The target is a toxin from Dermacoccus.

Target sequence: MDDAVTLHPSAFKHGLSAEDVTQAWMTGFARQARLEDDQPERYLRIGVDTKGRPVEVVALVFDQKRTLIIHAMPVRKATLDLLEGRKR

Starting minibinder sequence: MEPGWRENEEFLEKLSTKVLISILKGSQEYFLEYKRKGTDEKIVDVLEQVILVIIIVLLKNYGVPVEEAEKFVELVKKLPVDEVIKEIKQ

The two are predicted to dock like this:
């Protein structure tokens, strides 16, 4: 069985579909930040939805096998500041 | 490589070439718009990385060496996606 990615109801507050949210999480691995060090780990990613639009996604990761997406919306400028690096 | 790289590539590999091209077209449009504005370099970086992974999967689908990925990513910055696909298929 593959590692599970599930969506908490809060992930839908901003009108993205489950497909949009899941794709943004999967395509955002290269630009992520760990927001919480303790269990569960909390990650921010920025990826693209099914239309190629930049989307911010926050997820909890349990036991490095279960991912629960808790937030997704079109990317905000302030969220980009959490992704350190690549400014140079 | 960070955790999730293989899962990301495996996810994209499950999508049809037609769907991948559609996502690539949307990502190109956002990339060019944000690049023209010049104010959101981190979004431009994210979009370039997404374009790179999609290009890698497309090259694999067409039997083209993935070592050429950087070349085609640069072409996506300059040409309509349909023209880039024609170049990949040569």
């Amino acid at each position: 069985m593959d590692d599970a990615v599930t969506l908490h109801p809060s992930a839908f507050k901003h009108g993205l579909s489950a497909e949009d949210v899941t794709q943004a999480w999967m395509t955002g691995f290269a630009r992520q930040a760990r927001l919480e060090d303790d269990q569960p780990e909390r990650y921010l990613r920025i990826g693209v939805d099914t239309k190629g639009r930049p989307v911010e996604v926050v997820a909890l990761v349990f036991d490095q096998k279960r991912t629960l997406i808790i937030h997704a919306m079109p990317v905000r400028k302030a969220t980009l500041d959490l992704l350190e690096g690549r400014k140079r | 490589m960070e955790p999730g790289w293989r899962e990301n590539e495996e996810f994209l590999e499950k999508l049809s070439t037609k769907v991948l091209i559609s996502i690539l077209k949307g990502s190109q449009e956002y990339f060019l718009e944000y690049k023209r504005k010049g104010t959101d370099e981190k979004i431009v970086d994210v979009l370039e990385q997404v374009i790179l992974v999609i290009i890698i999967v497309l090259l694999k689908n067409y039997g083209v060496p993935v070592e050429e990925a950087e070349k085609f990513v640069e072409l996506v910055k300059k040409l309509p996606v349909d023209e880039v696909i024609k170049e990949i298929k040569q």

All structures and binding effects here come from computer prediction, not measurement.

## Mutant 1

Problem: The binder's Phe11, in helix 1, rests against target Gln23 and Met26. Its Lys14 has no steady partner, and its Gly26, in helix 2, grazes target Lys51 and Gly52. What do F11W, K14E and G26L do?

Solution: The mutant is a far poorer predicted binder than the start, with no reliable placement on the target. Larger side chains at 11 and 26 may crowd the interface.

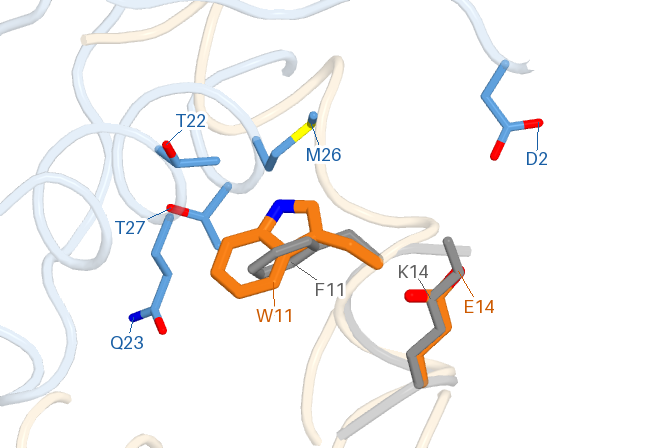
F11W and K14E on the earlier pose near target Gln23 and Met26, with old side chains gray, new ones orange and target residues blue. These views use one predicted model apiece and draw its polar contacts as dashes; only those that persist from model to model count as bonds in the text.

## Mutant 2

Problem: What if F11M alone replaces the ring lying against target Gln23 and Met26?

Solution: Predicted binding is about the same, so the starting design stays. Met11 keeps only the Met26 contact, suggesting that a flexible hydrophobic chain can stand in for the ring.

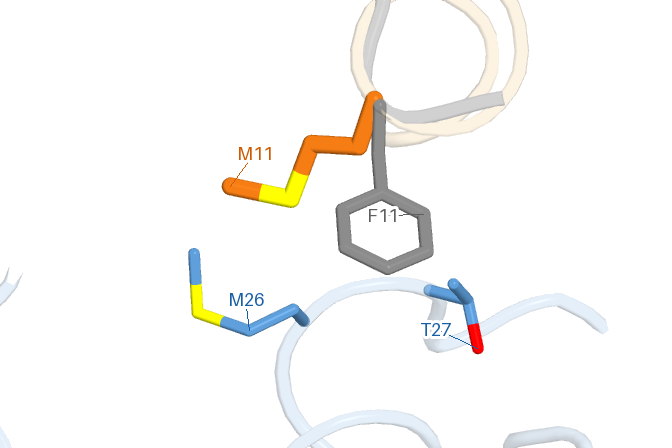
F11M beside target Met26 and Thr27, with the old binder laid onto the new pose.

## Mutant 3

Problem: The binder's Glu7 sits near the like-charged target Asp3, its Tyr30 covers target Gly52, Arg53 and Pro54, and its Glu41 has no steady contact. How do E7G, Y30D and E41D fare?

Solution: They give a far poorer predicted binder with no dependable pose. Trading Tyr30's broad ring for a short, charged group may cost more than removing the repulsion gains.

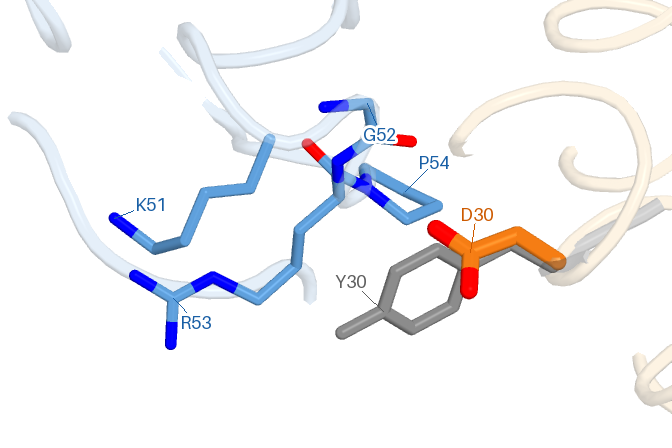
Y30D on the earlier pose, beside target Lys51 to Pro54.

## Mutant 4

Problem: The binder's Asn8, in helix 1, touches Phe29 in a target loop. What does N8K do?

Solution: This better predicted binder becomes the best design so far. Lys8 lies along target Thr27, Gly28 and Phe29 and hydrogen-bonds to the Gly28 backbone, while binder Phe11 and Leu12 gain contact with Thr27. The longer reach probably seats helix 1 more snugly.

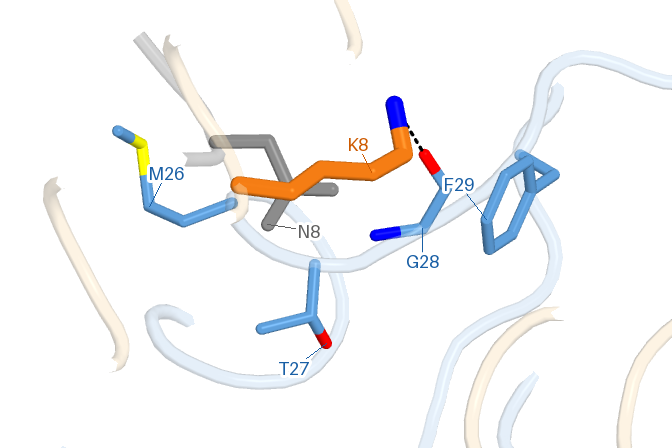
N8K beside target Met26 to Phe29.

## Mutant 5

Problem: The binder's Lys8 holds that loop. In helix 3, its Asp45 forms a salt bridge with target Arg31 and its Leu47 touches target Pro54. What follows from K8R, D45L and L47N?

Solution: The result is a far poorer predicted binder. Arg8 keeps the loop contacts but nears target Arg45, and Leu45 loses the bridge. Asn47 still reaches Pro54, though binder Tyr30 and Ile43 no longer do. Repulsion and lost packing may both contribute.

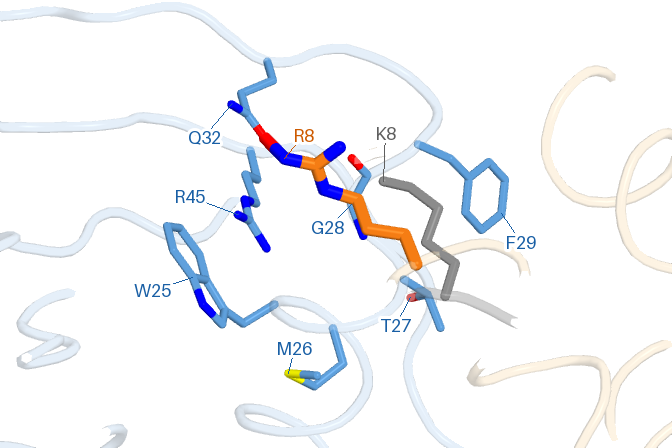
K8R near target Thr27, Gly28, Phe29 and Arg45.

## Mutant 6

Problem: In the best design so far, Gly26 skims target Lys51 and Gly52, Lys42 touches target Leu83 and hydrogen-bonds to its backbone, and Gln49 meets target Phe29. What do G26S, K42R and Q49G do?

Solution: A far poorer predicted binder emerges, without a trustworthy pose. Position 26 may lack room for a side chain, or glycine may loosen helix 3.

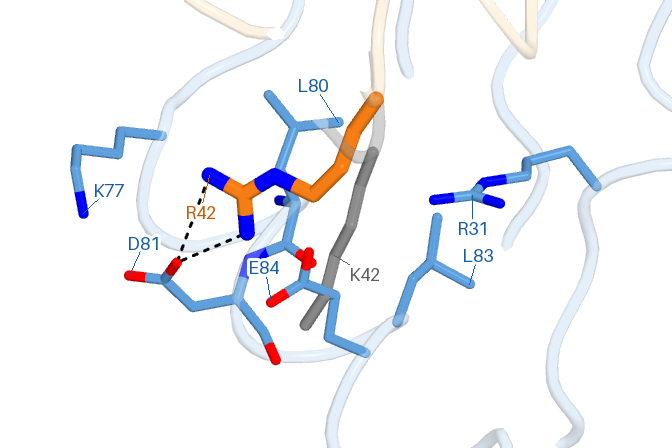
K42R near target Leu80, Asp81 and Leu83.

## Mutant 7

Problem: The binder's Lys8 lines target Thr27 to Phe29, its Phe11 spans target Gln23, Met26 and Thr27, and its Asp45 pairs with target Arg31. How do K8R, F11I and D45W compare?

Solution: This mutant is a poorer predicted binder. Arg8 still holds the loop, but Ile11 reaches only Met26, and Trp45 leans on Arg31 without balancing its charge. Either loss could matter.

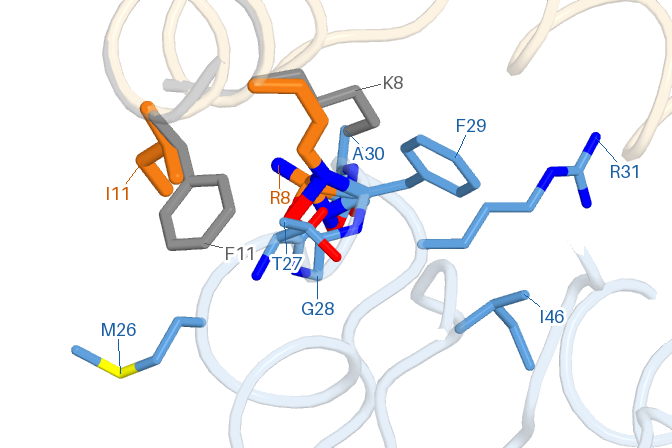
K8R and F11I near target Met26 to Arg31, with the old binder laid onto the new pose.

## Mutant 8

Problem: The binder's Glu7 now touches target Met26, its Tyr30 covers target Gly52 to Pro54, and its Leu47 also meets Pro54. What happens with E7S, Y30P and L47K?

Solution: They make a far poorer predicted binder whose position is uncertain. Proline may bend helix 2, and lysine brings charge to a nonpolar contact.

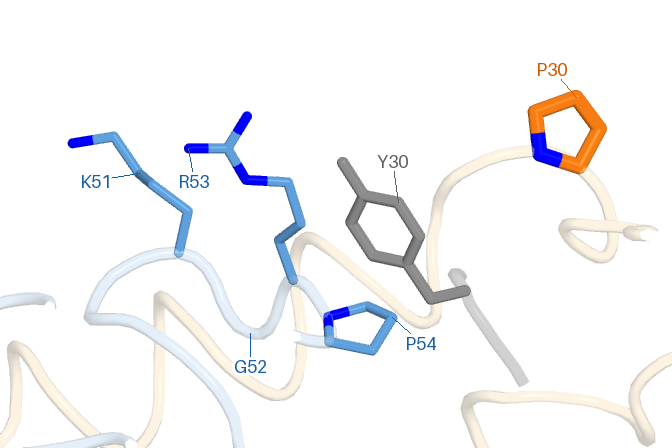
Y30P on the earlier pose, beside target Lys51 to Pro54.

## Mutant 9

Problem: The binder's Val46, in helix 3, sits against target Arg31 and Ile46. What does V46I change?

Solution: Predicted binding hardly moves, and the swap is not kept. The new isoleucine touches target Ile46 but not Arg31, so the extra carbon seems tolerated without adding much.

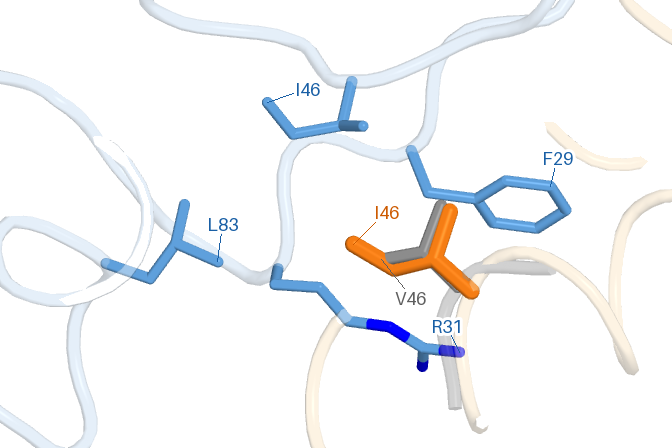
V46I near target Arg31 and Ile46.

## Mutant 10

Problem: The binder's Lys8 hydrogen-bonds to target Gly28. In helix 2, its Ile23 brushes target residues including Val48 and Thr50, and its Tyr34 grazes target Pro54 and Val75. What do K8E, I23P and Y34K do?

Solution: Together they yield a far poorer predicted binder. Glu8 pairs with target Arg45 but loses the backbone bond, Pro23 meets Thr50, and Lys34 finds no steady partner. Proline may distort the helix, and losing Tyr34 may add to the cost.

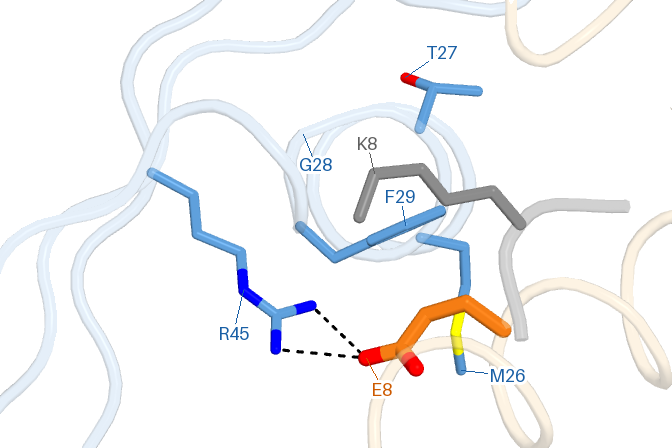
K8E near target Met26, Phe29 and Arg45.

## Mutant 11

Problem: The binder's Gly26 and Tyr30 face the target's Lys51 to Pro54 stretch, and its Asp45 pairs with target Arg31. What comes of G26E, Y30N and D45N?

Solution: No convincing complex forms for this far poorer predicted binder. Crowding at 26, the missing ring and the lost charge are all plausible causes.

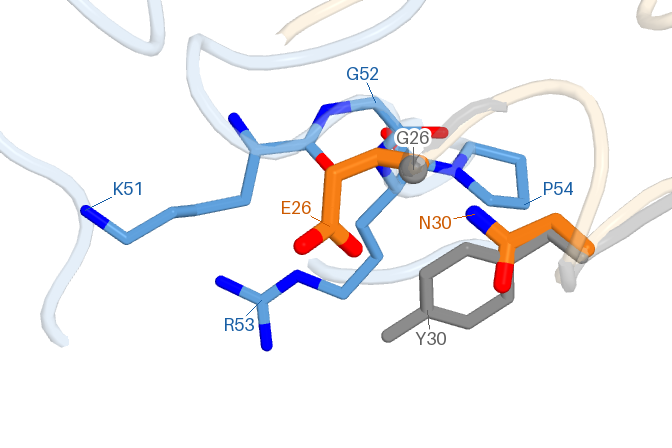
Y30N and G26E on the earlier pose, beside target Lys51 to Pro54.

## Mutant 12

Problem: The binder's Tyr30 covers target Gly52 to Pro54, while its Asp45 and Val46 meet target Arg31, with Val46 also on target Ile46. How do Y30W, D45F and V46S fare?

Solution: The mutant is a far poorer predicted binder and cannot be placed reliably. Tryptophan may be too bulky, while the other swaps remove a charge and a hydrophobic contact.

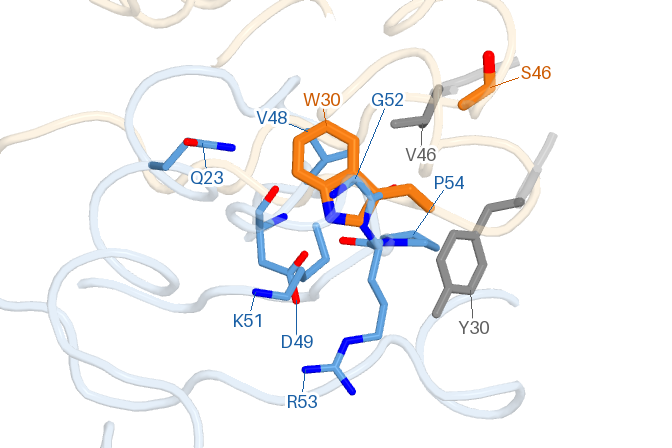
Y30W and V46S on the earlier pose, with target Val48 and Lys51 to Pro54.

## Mutant 13

Problem: The binder's Lys42 touches target Leu83 and hydrogen-bonds to its backbone. What does K42W do?

Solution: It is neither a better nor a poorer predicted binder, so Lys42 stays. Trp42 spreads over target Ala30, Arg31, Ile46, Leu80 and Leu83. Wider packing may simply offset the lost hydrogen bond.

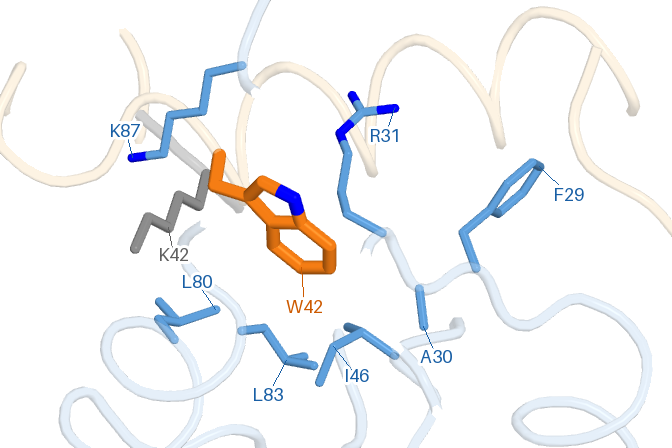
K42W among target Ala30, Arg31, Ile46, Leu80 and Leu83.

## Mutant 14

Problem: The binder's Tyr34 only grazes target Pro54 and Val75. What is the effect of Y34T?

Solution: This single swap makes a poorer predicted binder. Thr34 has no steady target contact. So small a contact loss explains little, though the ring may shield the interface edge or support the binder's fold.

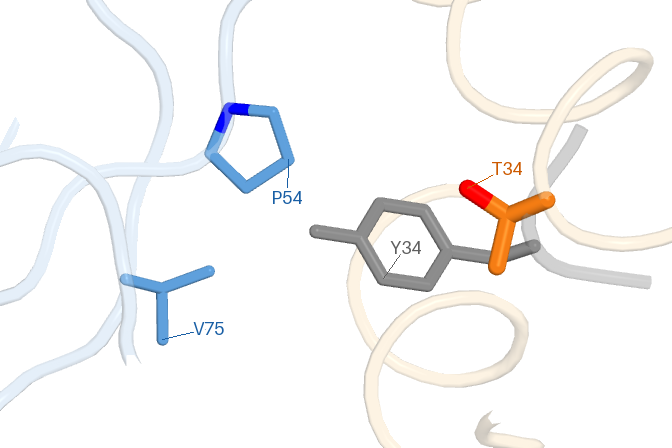
Y34T near target Pro54 and Val75.

## Mutant 15

Problem: The binder's Lys8 lines target Thr27 to Phe29, its Ile23 brushes the Val48 region of the target, and its Ser27 hydrogen-bonds to the backbone of target Gly52. What do K8E, I23V and S27T do?

Solution: They give a better predicted binder, and all three carry forward in the best design so far. Glu8 hydrogen-bonds to the backbone of target Phe29 and Ala30 and forms a salt bridge with Arg31. Val23 and Thr27 touch the target only lightly, and binder Lys42 pairs with target Asp81. The new polar network may explain the gain, but Glu8 also appeared in mutant 10, so its accompanying swaps seem to matter.

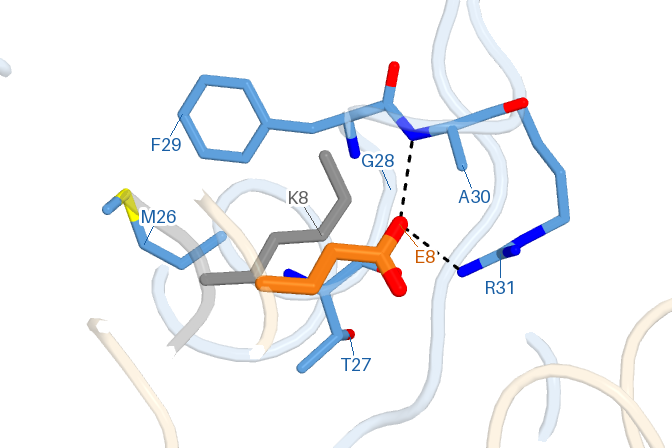
K8E beside target Phe29, Ala30 and Arg31.

## Mutant 16

Problem: The binder's Glu29 and Lys78 have no steady target contacts, and its Val46 meets target Arg31 and Ile46. What follows from E29K, V46I and K78E?

Solution: Predicted binding is level with the best design so far, which stays. Isoleucine keeps both contacts, and the reversed charges probably lie too far from the target to matter.

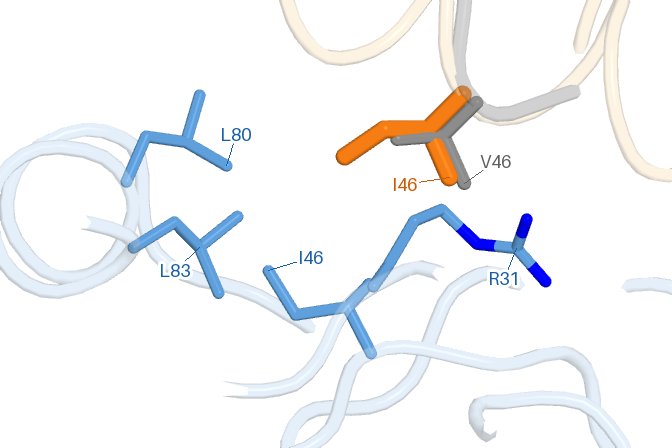
V46I near target Arg31, Ile46 and Leu80.

## Mutant 17

Problem: With binder Val46 still against target Arg31 and Ile46, what does V46I do alone in this background?

Solution: The mutant is a comparable predicted binder and is not kept. Both contacts persist, suggesting that either branched side chain fills the site.

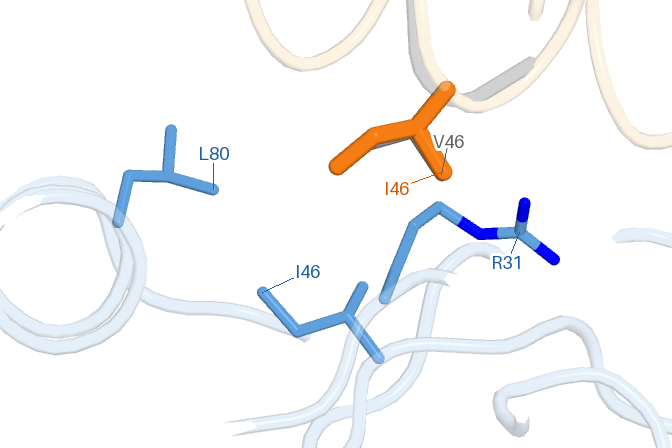
V46I beside target Arg31 and Ile46.

## Mutant 18

Problem: The binder's Asp40, in a loop, grazes target Lys77, its Val46 meets target Arg31 and Ile46, and its Leu52 has no steady target contact. How do D40N, V46I and L52F fare?

Solution: This is a far poorer predicted binder. Asn40 skims target Leu80, position 46 loses Arg31, Phe52 finds no partner, and binder Glu8 loses its backbone bonds to the target. Since V46I alone was neutral, the lost charge at 40 or added bulk at 52 is the likelier cause.

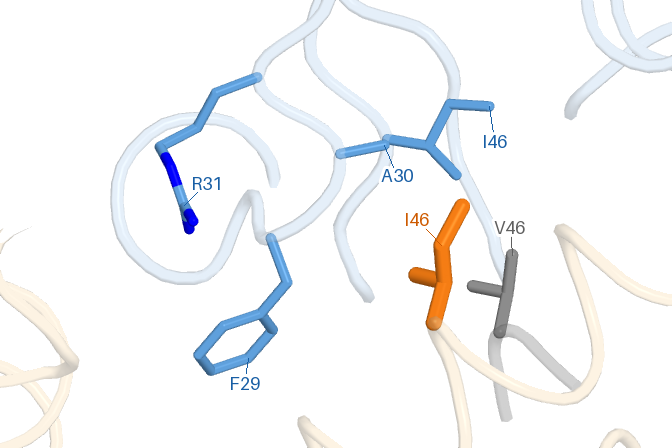
V46I near target Phe29, Arg31 and Ile46.

## Mutant 19

Problem: The binder's Phe11 spans target Gln23, Met26 and Thr27, its Leu47 touches target Pro54, and its Val50 meets target Val48. What do F11L, L47Q and V50I do?

Solution: They produce a far poorer predicted binder with no settled pose. Three nonpolar contacts change together, and polar glutamine may suit Pro54 badly.

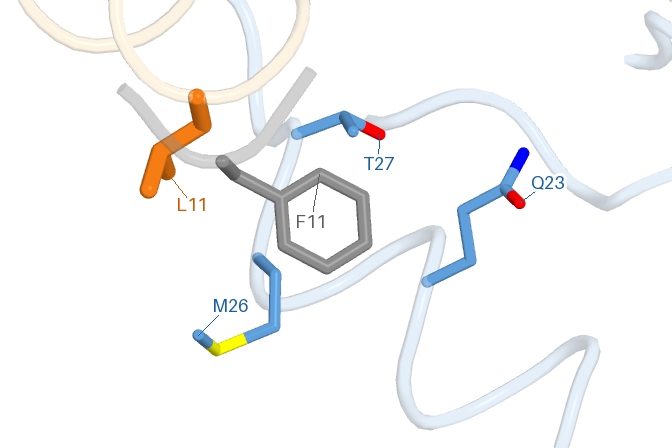
F11L on the earlier pose, beside target Gln23, Met26 and Thr27.

## The best design

Mutant 15 is the best overall, a far better predicted binder than the start, with a confidently modelled interface. It differs by N8E, I23V and S27T.

Final sequence: MEPGWREEEEFLEKLSTKVLISVLKGTQEYFLEYKRKGTDEKIVDVLEQVILVIIIVLLKNYGVPVEEAEKFVELVKKLPVDEVIKEIKQ

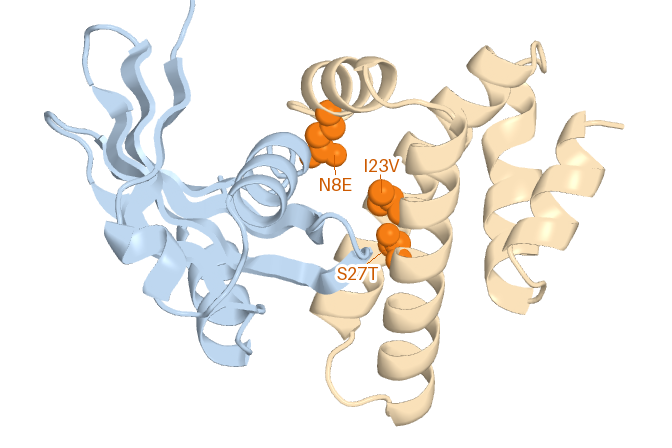
The final complex, with the target pale blue, the binder pale orange and the changed side chains as orange spheres.

## What this target wants

The predictions favor a long polar side chain at binder position 8 that hydrogen-bonds to the target's Gly28 to Arg31 loop. Lysine improves on asparagine, and glutamate, alongside Val23 and Thr27, also pairs with Arg31. Nearby, position 11 suits phenylalanine or methionine against target Met26.

They also favor nonpolar cover for the target's strands: binder Tyr30, Tyr34, Ile43 and Leu47 around Pro54, Val50 on Val48, and valine or isoleucine at 46 against target Ile46. Binder Lys42 pairs with target Asp81, though tryptophan was tolerated there in an earlier design.

Avoid shrinking binder Tyr34 to threonine, which lowers predicted binding by itself. Be wary of putting proline in helix 2 or replacing binder Gly26, Tyr30, Asp45 or Leu47. Every such mutant is a poorer predicted binder, though each carries other swaps that could share the blame.